Interviewer: A tyrosine, with an arginine beside it and a methionine one helical turn away, marks this site on a thioredoxin family protein from Butyrivibrio sp.

The target sequence is: MENLSKEESLDALINDSVVMILQFGAVTCAPCKSIKQRIDLWSADHKNVKSRYIDIEEFPMIAEEHGIYSAPAILVFVEGRLTVRKAGYFSLDEVFMQIERYLGMLEE

The starting minibinder, 67 residues long, is: PPLSPEEREREEREILDAALELMAAVNLEDEPAIERFLRRHPPQRERIRAHLERHAPDEPEALAALA

Predicted structure:
């Protein structure tokens, strides 16, 4: 899972991807490394899924624009549309299941 | 006159996009967005329902919103 770079346009990444997973994190976020690793492992089996890690302190304006004020948080966009928003305590298995439903709809 | 292949593909894409829009609104628990969707898409409601029943049958909240 790659970190968002200052040279990338987040809006372009979202609109150019079938599925985009954004994970918002921070240095002080204890579970963020584990969540990042789980997303990376799961994404390896799903070639239409892209992901970016966004440090809230490095990109505070992006976090604010999306209403993210703490880590961890997950946003999922399907063909540019926000479809999943999780923050605080949440199940990654539920997030992955929801993405798989959207992918199944797109294939037909 | 019957739809051309391009018109048929466009119509099928519109149904898919509408189904995705409704599922997103339901998953986000965005009741205003659900209500706006229902006001905007009444002519295609049954086709959207059929698409959801085939491809997301275990998402009962989206189906219930169309009821």
């Amino acid at each position: 899972m790659e970190n968002l770079s200052k040279e990338e346009s987040l809006d372009a990444l979202i609109n150019d991807s079938v599925v985009m997973i954004l994970q918002f994190g921070a240095v002080t976020c204890a579970p963020c490394k584990s969540i990042k690793q789980r997303i990376d492992l799961w994404s390896a089996d799903h070639k239409n899924v892209k992901s970016r890690y966004i440090d809230i302190e490095e990109f505070p304006m992006i976090a604010e624009e999306h209403g993210i004020y703490s880590a961890p948080a997950i946003l999922v966009f399907v063909e540019g549309r926000l479809t999943v928003r999780k923050a605080g305590y949440f199940s990654l298995d539920e997030v992955f299941m929801q993405i798989e439903r959207y992918l199944g709809m797109l294939e037909e | 006159p019957p739809l051309s292949p391009e018109e048929r593909e466009r119509e099928e894409r519109e149904i898919l996009d509408a189904a995705l829009e409704l599922m997103a609104a339901v998953n986000l628990e965005d009741e205003p967005a659900i209500e706006r969707f229902l006001r905007r898409h009444p002519p295609q409601r049954e086709r959207i329902r059929a698409h959801l029943e085939r491809h997301a049958p275990d998402e009962p909240e989206a189906l219930a919103a169309l009821a």

How do they meet?

Designer: All structures and binding effects here come from computation, not experiment. The binder's first helix lies across the target's Tyr102 and Met105 and reaches a strand running from Arg81 to Arg85. Its third helix and the following loop meet the target's Arg101, Met105 and Glu108. Each mutant is compared with the baseline, the best design so far.

Interviewer: What happens with Glu21Ser, Ala24Glu, Ala56Asp and Asp58Asn together?

Designer: The mutant ranks lower. In the baseline, binder Glu21 and Ala24 rest against the target's strand, Ala56 grazes its Met105, and Asp58 forms a salt bridge with its Arg101. The mutant cannot be placed reliably, and this comparison alone singles out no substitution.

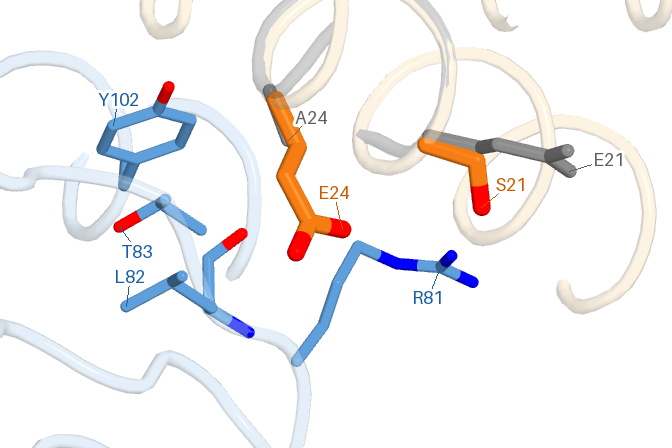
Ala24Glu and Glu21Ser overlaid on the earlier pose, with old side chains gray, new ones orange, and target Arg81, Leu82, Thr83 and Tyr102 blue. The close-ups each come from a single predicted structure, whose polar contacts are dashed; the text goes by what most predictions agree on, which may be fewer bonds.

Interviewer: And His55Lys, in the third helix?

Designer: It ranks about the same, so the baseline stands. Lysine still lies against target Met105 and Glu108 but lacks histidine's hydrogen bond to Glu108, which suggests that this bond adds little.

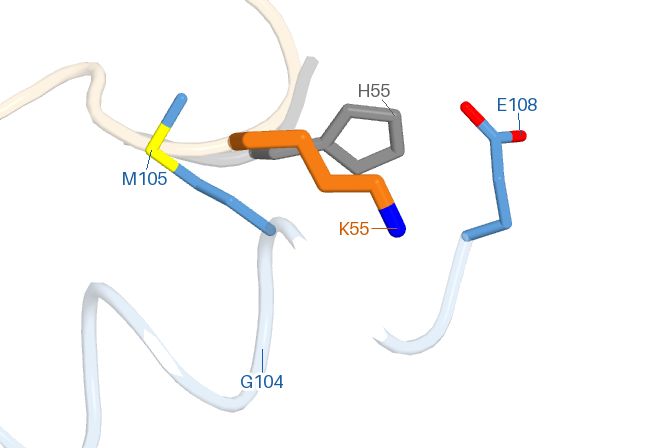
His55Lys with target Gly104, Met105 and Glu108.

Interviewer: What does Ala24Glu do by itself?

Designer: It is predicted to weaken binding. The alanine sits against target Arg81 and Thr83, and with glutamate there is no dependable bound arrangement. An acid near arginine may look attractive, but the likely reading is that this spot has little room for a long, charged side chain.

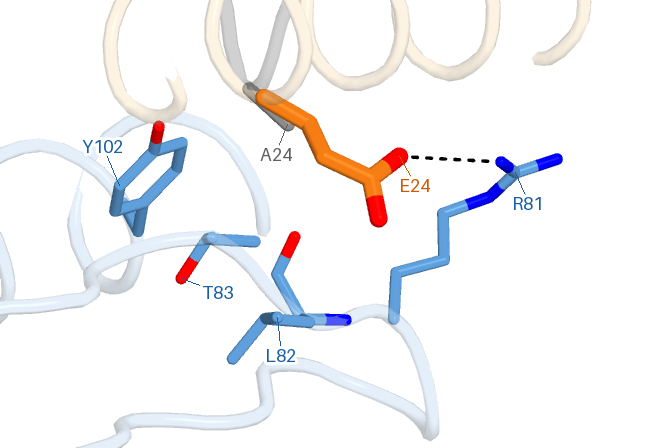
Ala24Glu with target Arg81, Thr83 and Tyr102.

Interviewer: How about Leu16Tyr, Asp17Trp, Leu20Glu and His55Tyr?

Designer: That combination ranks lower. Originally, binder Leu16, Leu20 and His55 gather around target Met105, while Asp17 sits near the like-charged target Glu79. The new contacts are too uncertain to read. Putting a charge on the hydrophobic surface that Leu20 covers could be costly, but the added aromatic bulk could also be responsible.

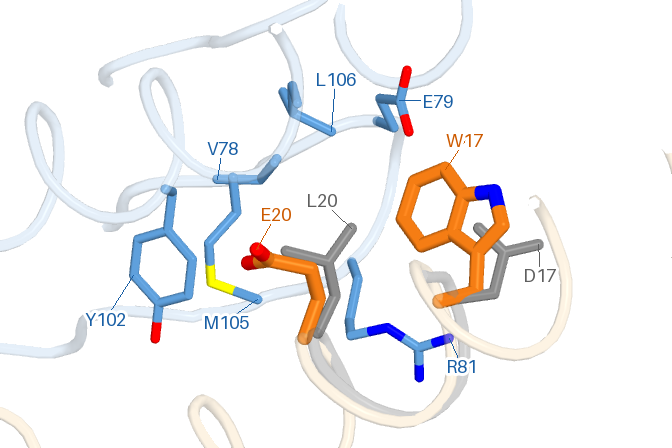
Asp17Trp and Leu20Glu overlaid on the earlier pose, with target Glu79, Tyr102 and Met105.

Interviewer: Where does Asn27Ser, in the first helix, rank?

Designer: Roughly level with the baseline, and it is not kept. Serine preserves the hydrogen bond to the backbone of target Thr83 and loses the one to Gln98. A smaller polar group apparently serves as well here.

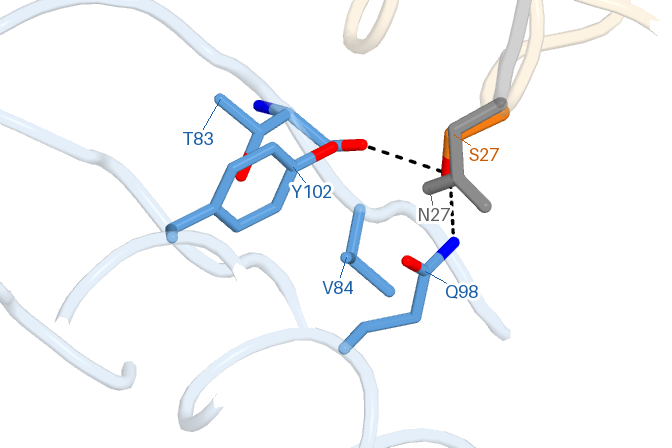
Asn27Ser with target Thr83, Gln98 and Tyr102.

Interviewer: What about Leu16His, earlier in that helix?

Designer: Predicted binding is essentially unchanged, so leucine stays. Histidine maintains the contacts with target Met105 and Leu106 and adds a hydrogen bond to Glu79. Meanwhile, binder Leu20 trades target Met105 for Val78 and Arg81. The contacts are rearranged without an evident net gain.

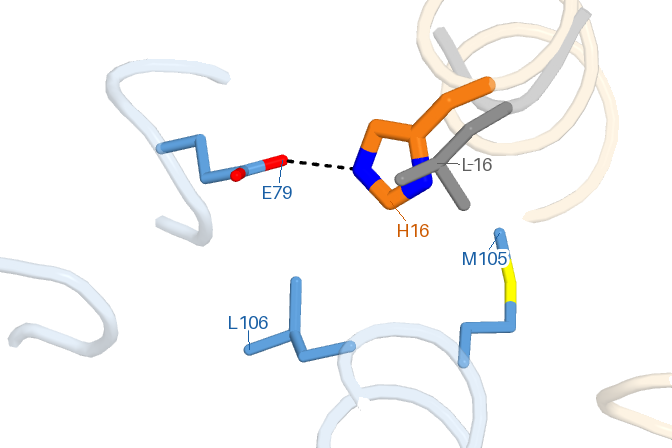
Leu16His with target Glu79, Met105 and Leu106.

Interviewer: And Leu28Phe?

Designer: It ranks lower. This first-helix leucine nestles against the target's strand at Leu82, Thr83 and Val84, and the phenylalanine mutant has no trustworthy placement. Both side chains are hydrophobic, so the size or rigid shape of the ring is the probable difficulty.

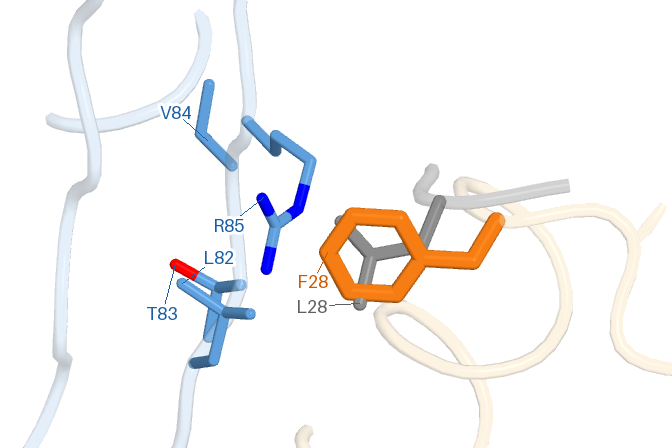
Leu28Phe with target Leu82, Thr83 and Val84.

Interviewer: How does Leu20Val fare?

Designer: It ranks alongside the baseline and is not adopted. The shorter valine still reaches target Tyr102 but no longer Met105, suggesting that this position can do without the methionine contact.

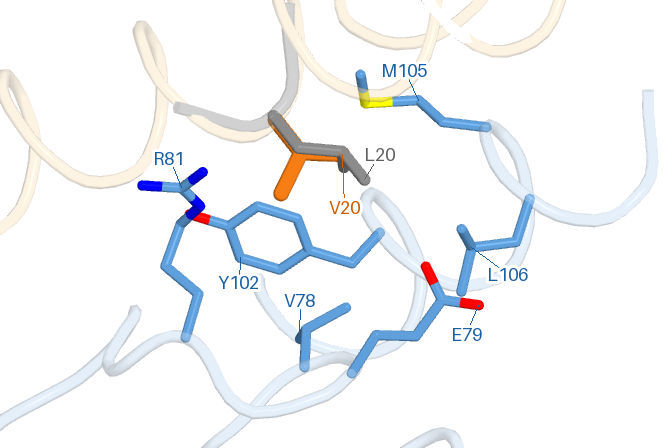
Leu20Val with target Val78, Tyr102 and Met105.

Interviewer: What comes of Ala56Gln, in the loop after the third helix?

Designer: The rank hardly moves, and alanine remains. Where alanine only brushes target Met105, glutamine lies against Met105 and Arg101 and hydrogen bonds to the Arg101 backbone. The contacts do not explain why this brings no benefit.

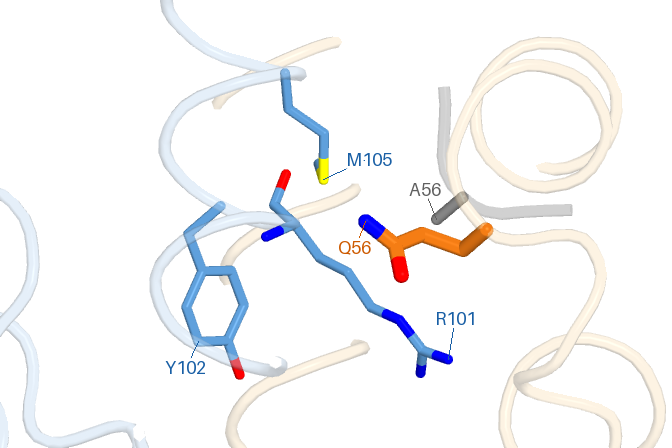
Ala56Gln with target Arg101, Tyr102 and Met105.

Interviewer: Suppose Ala19Ser, Leu28Lys, Asp58Ser and Glu59Val come together?

Designer: They are predicted to weaken binding. The substitutions replace an alanine at the edge of target Met105, put a charge where leucine meets the strand, and remove the acids paired with target Arg101. No reliable complex emerges, and their effects cannot be separated.

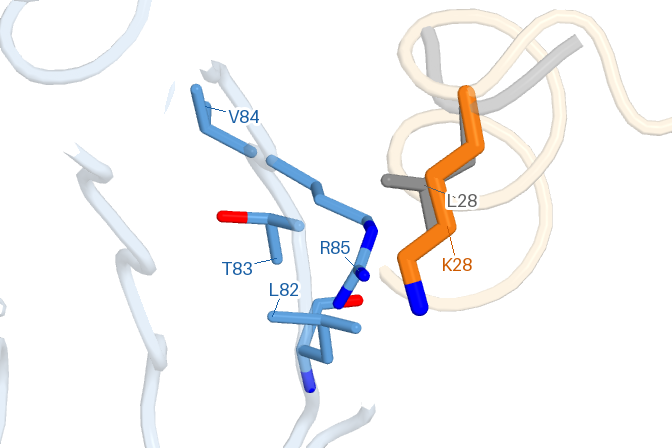
Leu28Lys overlaid on the earlier pose, with target Leu82, Thr83, Val84 and Arg85.

Interviewer: What is the effect of Ala19Tyr?

Designer: This mutant ranks lower. The first-helix alanine only just reaches target Met105, and with tyrosine the binder's position becomes uncertain. The ring may crowd the interface or the binder's own helices; a light contact need not mean there is space to fill.

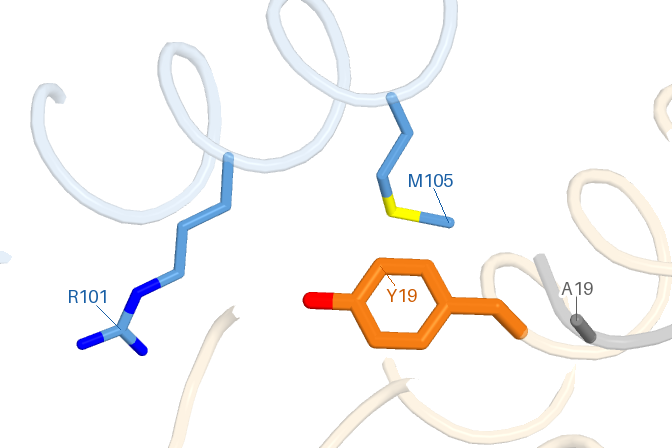
Ala19Tyr with target Arg101 and Met105.

Interviewer: And Leu20Ile?

Designer: It ranks higher and becomes the baseline. Isoleucine stays against target Tyr102 and exchanges Met105 for Leu106, while the backbone of binder Ala24 gains a hydrogen bond to Tyr102. Valine also branches close to the backbone yet gives no gain, so the benefit may require that branching together with isoleucine's extra carbon.

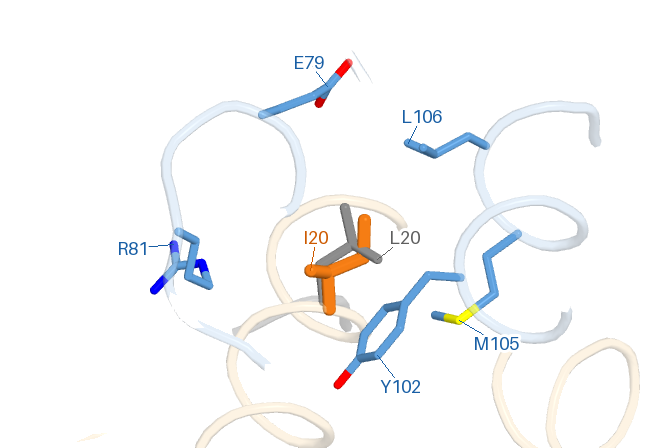
Leu20Ile with target Tyr102, Met105 and Leu106.

Interviewer: How does Asp58Glu compare with that baseline?

Designer: It ranks about equally, so aspartate stays. The charge is the same, but the longer side chain loses the salt bridge to target Arg101 and merely skims it. That particular pairing from the loop seems dispensable.

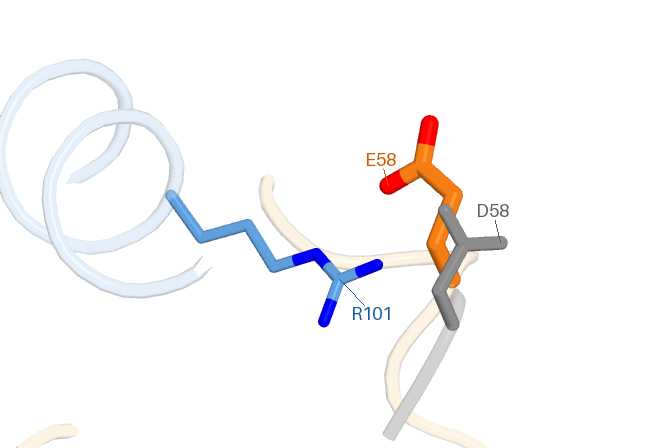
Asp58Glu with target Arg101.

Interviewer: What about Asn27Asp?

Designer: It is predicted to strengthen binding and is carried forward. In the current baseline, binder Asn27 hydrogen bonds to target Tyr102, and aspartate does likewise. Binder Met23 also gains a contact with target Arg101 and a backbone hydrogen bond to Tyr102. A carboxylate is a strong acceptor for a tyrosine hydroxyl and suits the nearby positive charge, which may help seat the helix.

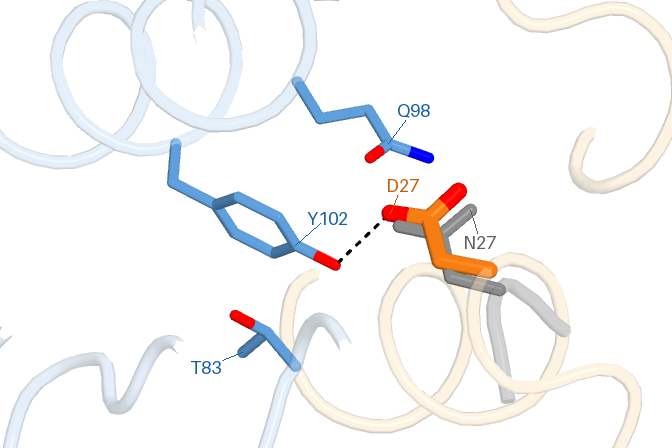
Asn27Asp with target Thr83, Gln98 and Tyr102.

Interviewer: What happens with Pro43Asp, His51Phe, Leu52Phe and His55Lys together?

Designer: The mutant ranks higher, and all four enter the baseline. In the third helix, both phenylalanines press against target Met105, which their predecessors scarcely reach. Lys55 keeps the Met105 contact and exchanges target Glu108 for a hydrogen bond to the Glu107 backbone. Loop position 43 has no lasting target contact either way. Elsewhere, binder Glu21 gains a salt bridge to target Arg81, and binder Ile20 loses target Leu106.

Aromatic rings pair well with methionine's polarizable sulfur, a plausible source of the gain. Still, no substitution can take sole credit, and His55Lys alone is neutral in the starting design.

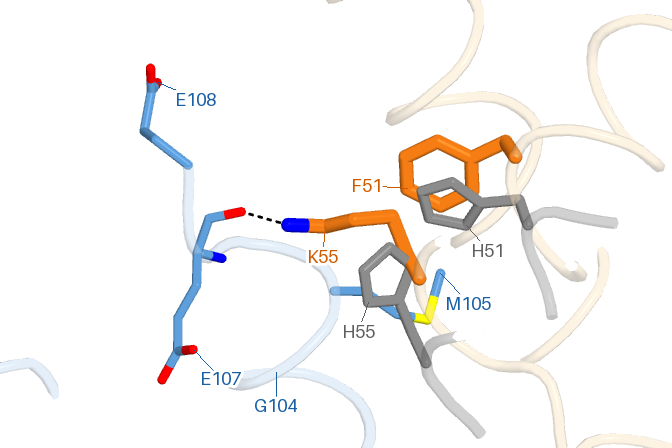
His55Lys and His51Phe with target Met105, Glu107 and Glu108.

Interviewer: And Pro42Ala, in a binder loop?

Designer: It ranks higher and is kept. Neither proline nor alanine makes a persistent contact with the target, so the interface offers no explanation. Freeing the backbone from proline's constraint might help the binder's helices settle, but that is conjecture.

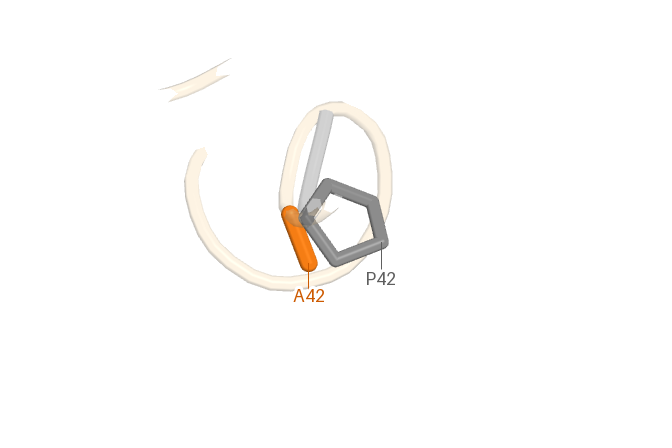
Pro42Ala, with no target residue close enough to be drawn.

Interviewer: What does Asp27Gln do?

Designer: It is predicted to weaken binding, so aspartate remains. By now, binder Asp27 has a salt bridge with target Arg101 as well as its hydrogen bond to Tyr102. Neutral glutamine keeps that hydrogen bond and leans on the tyrosine, but the bridge disappears, as does the bond from binder Met23's backbone to Tyr102. A short acid seems to hold this region in better alignment.

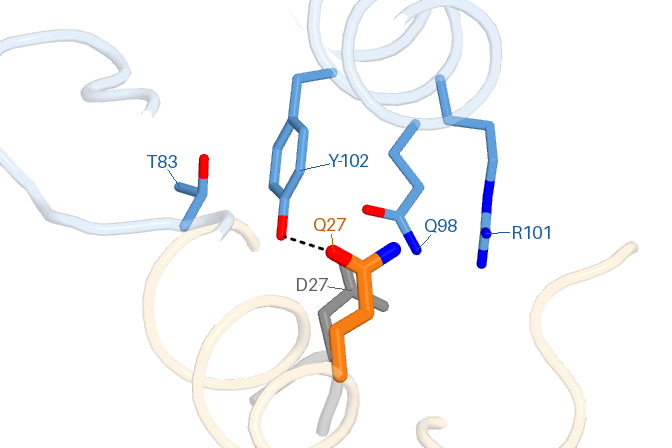
Asp27Gln with target Gln98, Arg101 and Tyr102.

Interviewer: How about Glu59Ala?

Designer: Predicted binding stays much the same, and the baseline is unchanged. Alanine gives up this loop residue's salt bridge to target Arg101, and binder Asp27 loses its bridge too. That suggests the bridge alone does not explain the preference for Asp27; the arrangement around target Tyr102 may matter more.

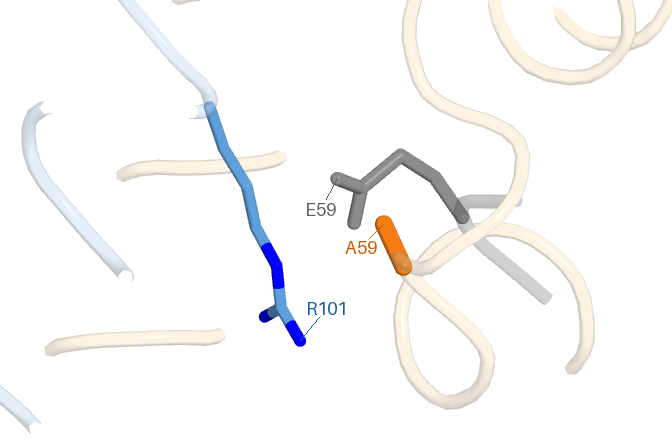
Glu59Ala with target Arg101.

Interviewer: Which design ranks highest overall?

Designer: The one carrying Leu20Ile, Asn27Asp, Pro42Ala, Pro43Asp, His51Phe, Leu52Phe and His55Lys. It ranks far higher than the start, and its interface is predicted with confidence.

Its sequence is: PPLSPEEREREEREILDAAIELMAAVDLEDEPAIERFLRRHADQRERIRAFFERKAPDEPEALAALA

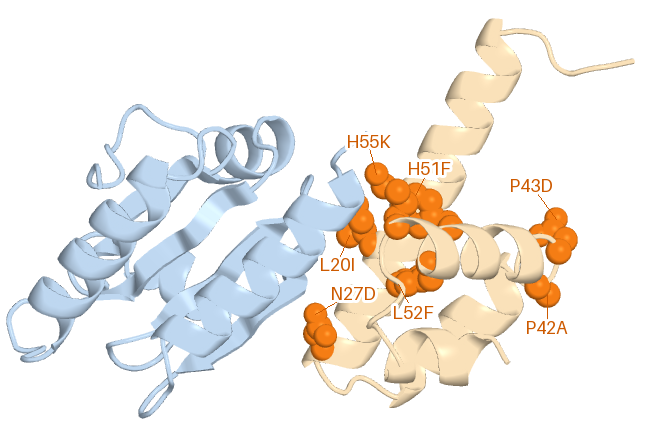
The whole final complex, with the target pale blue, the binder pale orange, and side chains that differ from the start as orange spheres.

Interviewer: So what does this target want from a binder?

Designer: The predictions favor a first helix fitted closely around target Tyr102, with isoleucine at binder position 20, aspartate at 27, and the backbone at Met23 and Ala24 available for hydrogen bonding. Against the target's strand, they favor a small alanine at 24 and leucine at 28, with binder Glu21 pairing with target Arg81.

Near target Met105, they favor phenylalanines at 51 and 52 and lysine at 55, although these are supported only as a group with Asp43. Of the two rings, only Phe51 retains a clear Met105 contact in the final complex. Alanine is preferred to proline at 42, away from the interface, while the loop's salt bridges to target Arg101 appear individually expendable.

The predictions argue against glutamate at 24, tyrosine at 19, phenylalanine at 28 and glutamine in place of Asp27. Charges at 20 and 28 are also suspect, though they appear only in combined mutants. Along this face of the first helix, a close fit is favored over added bulk.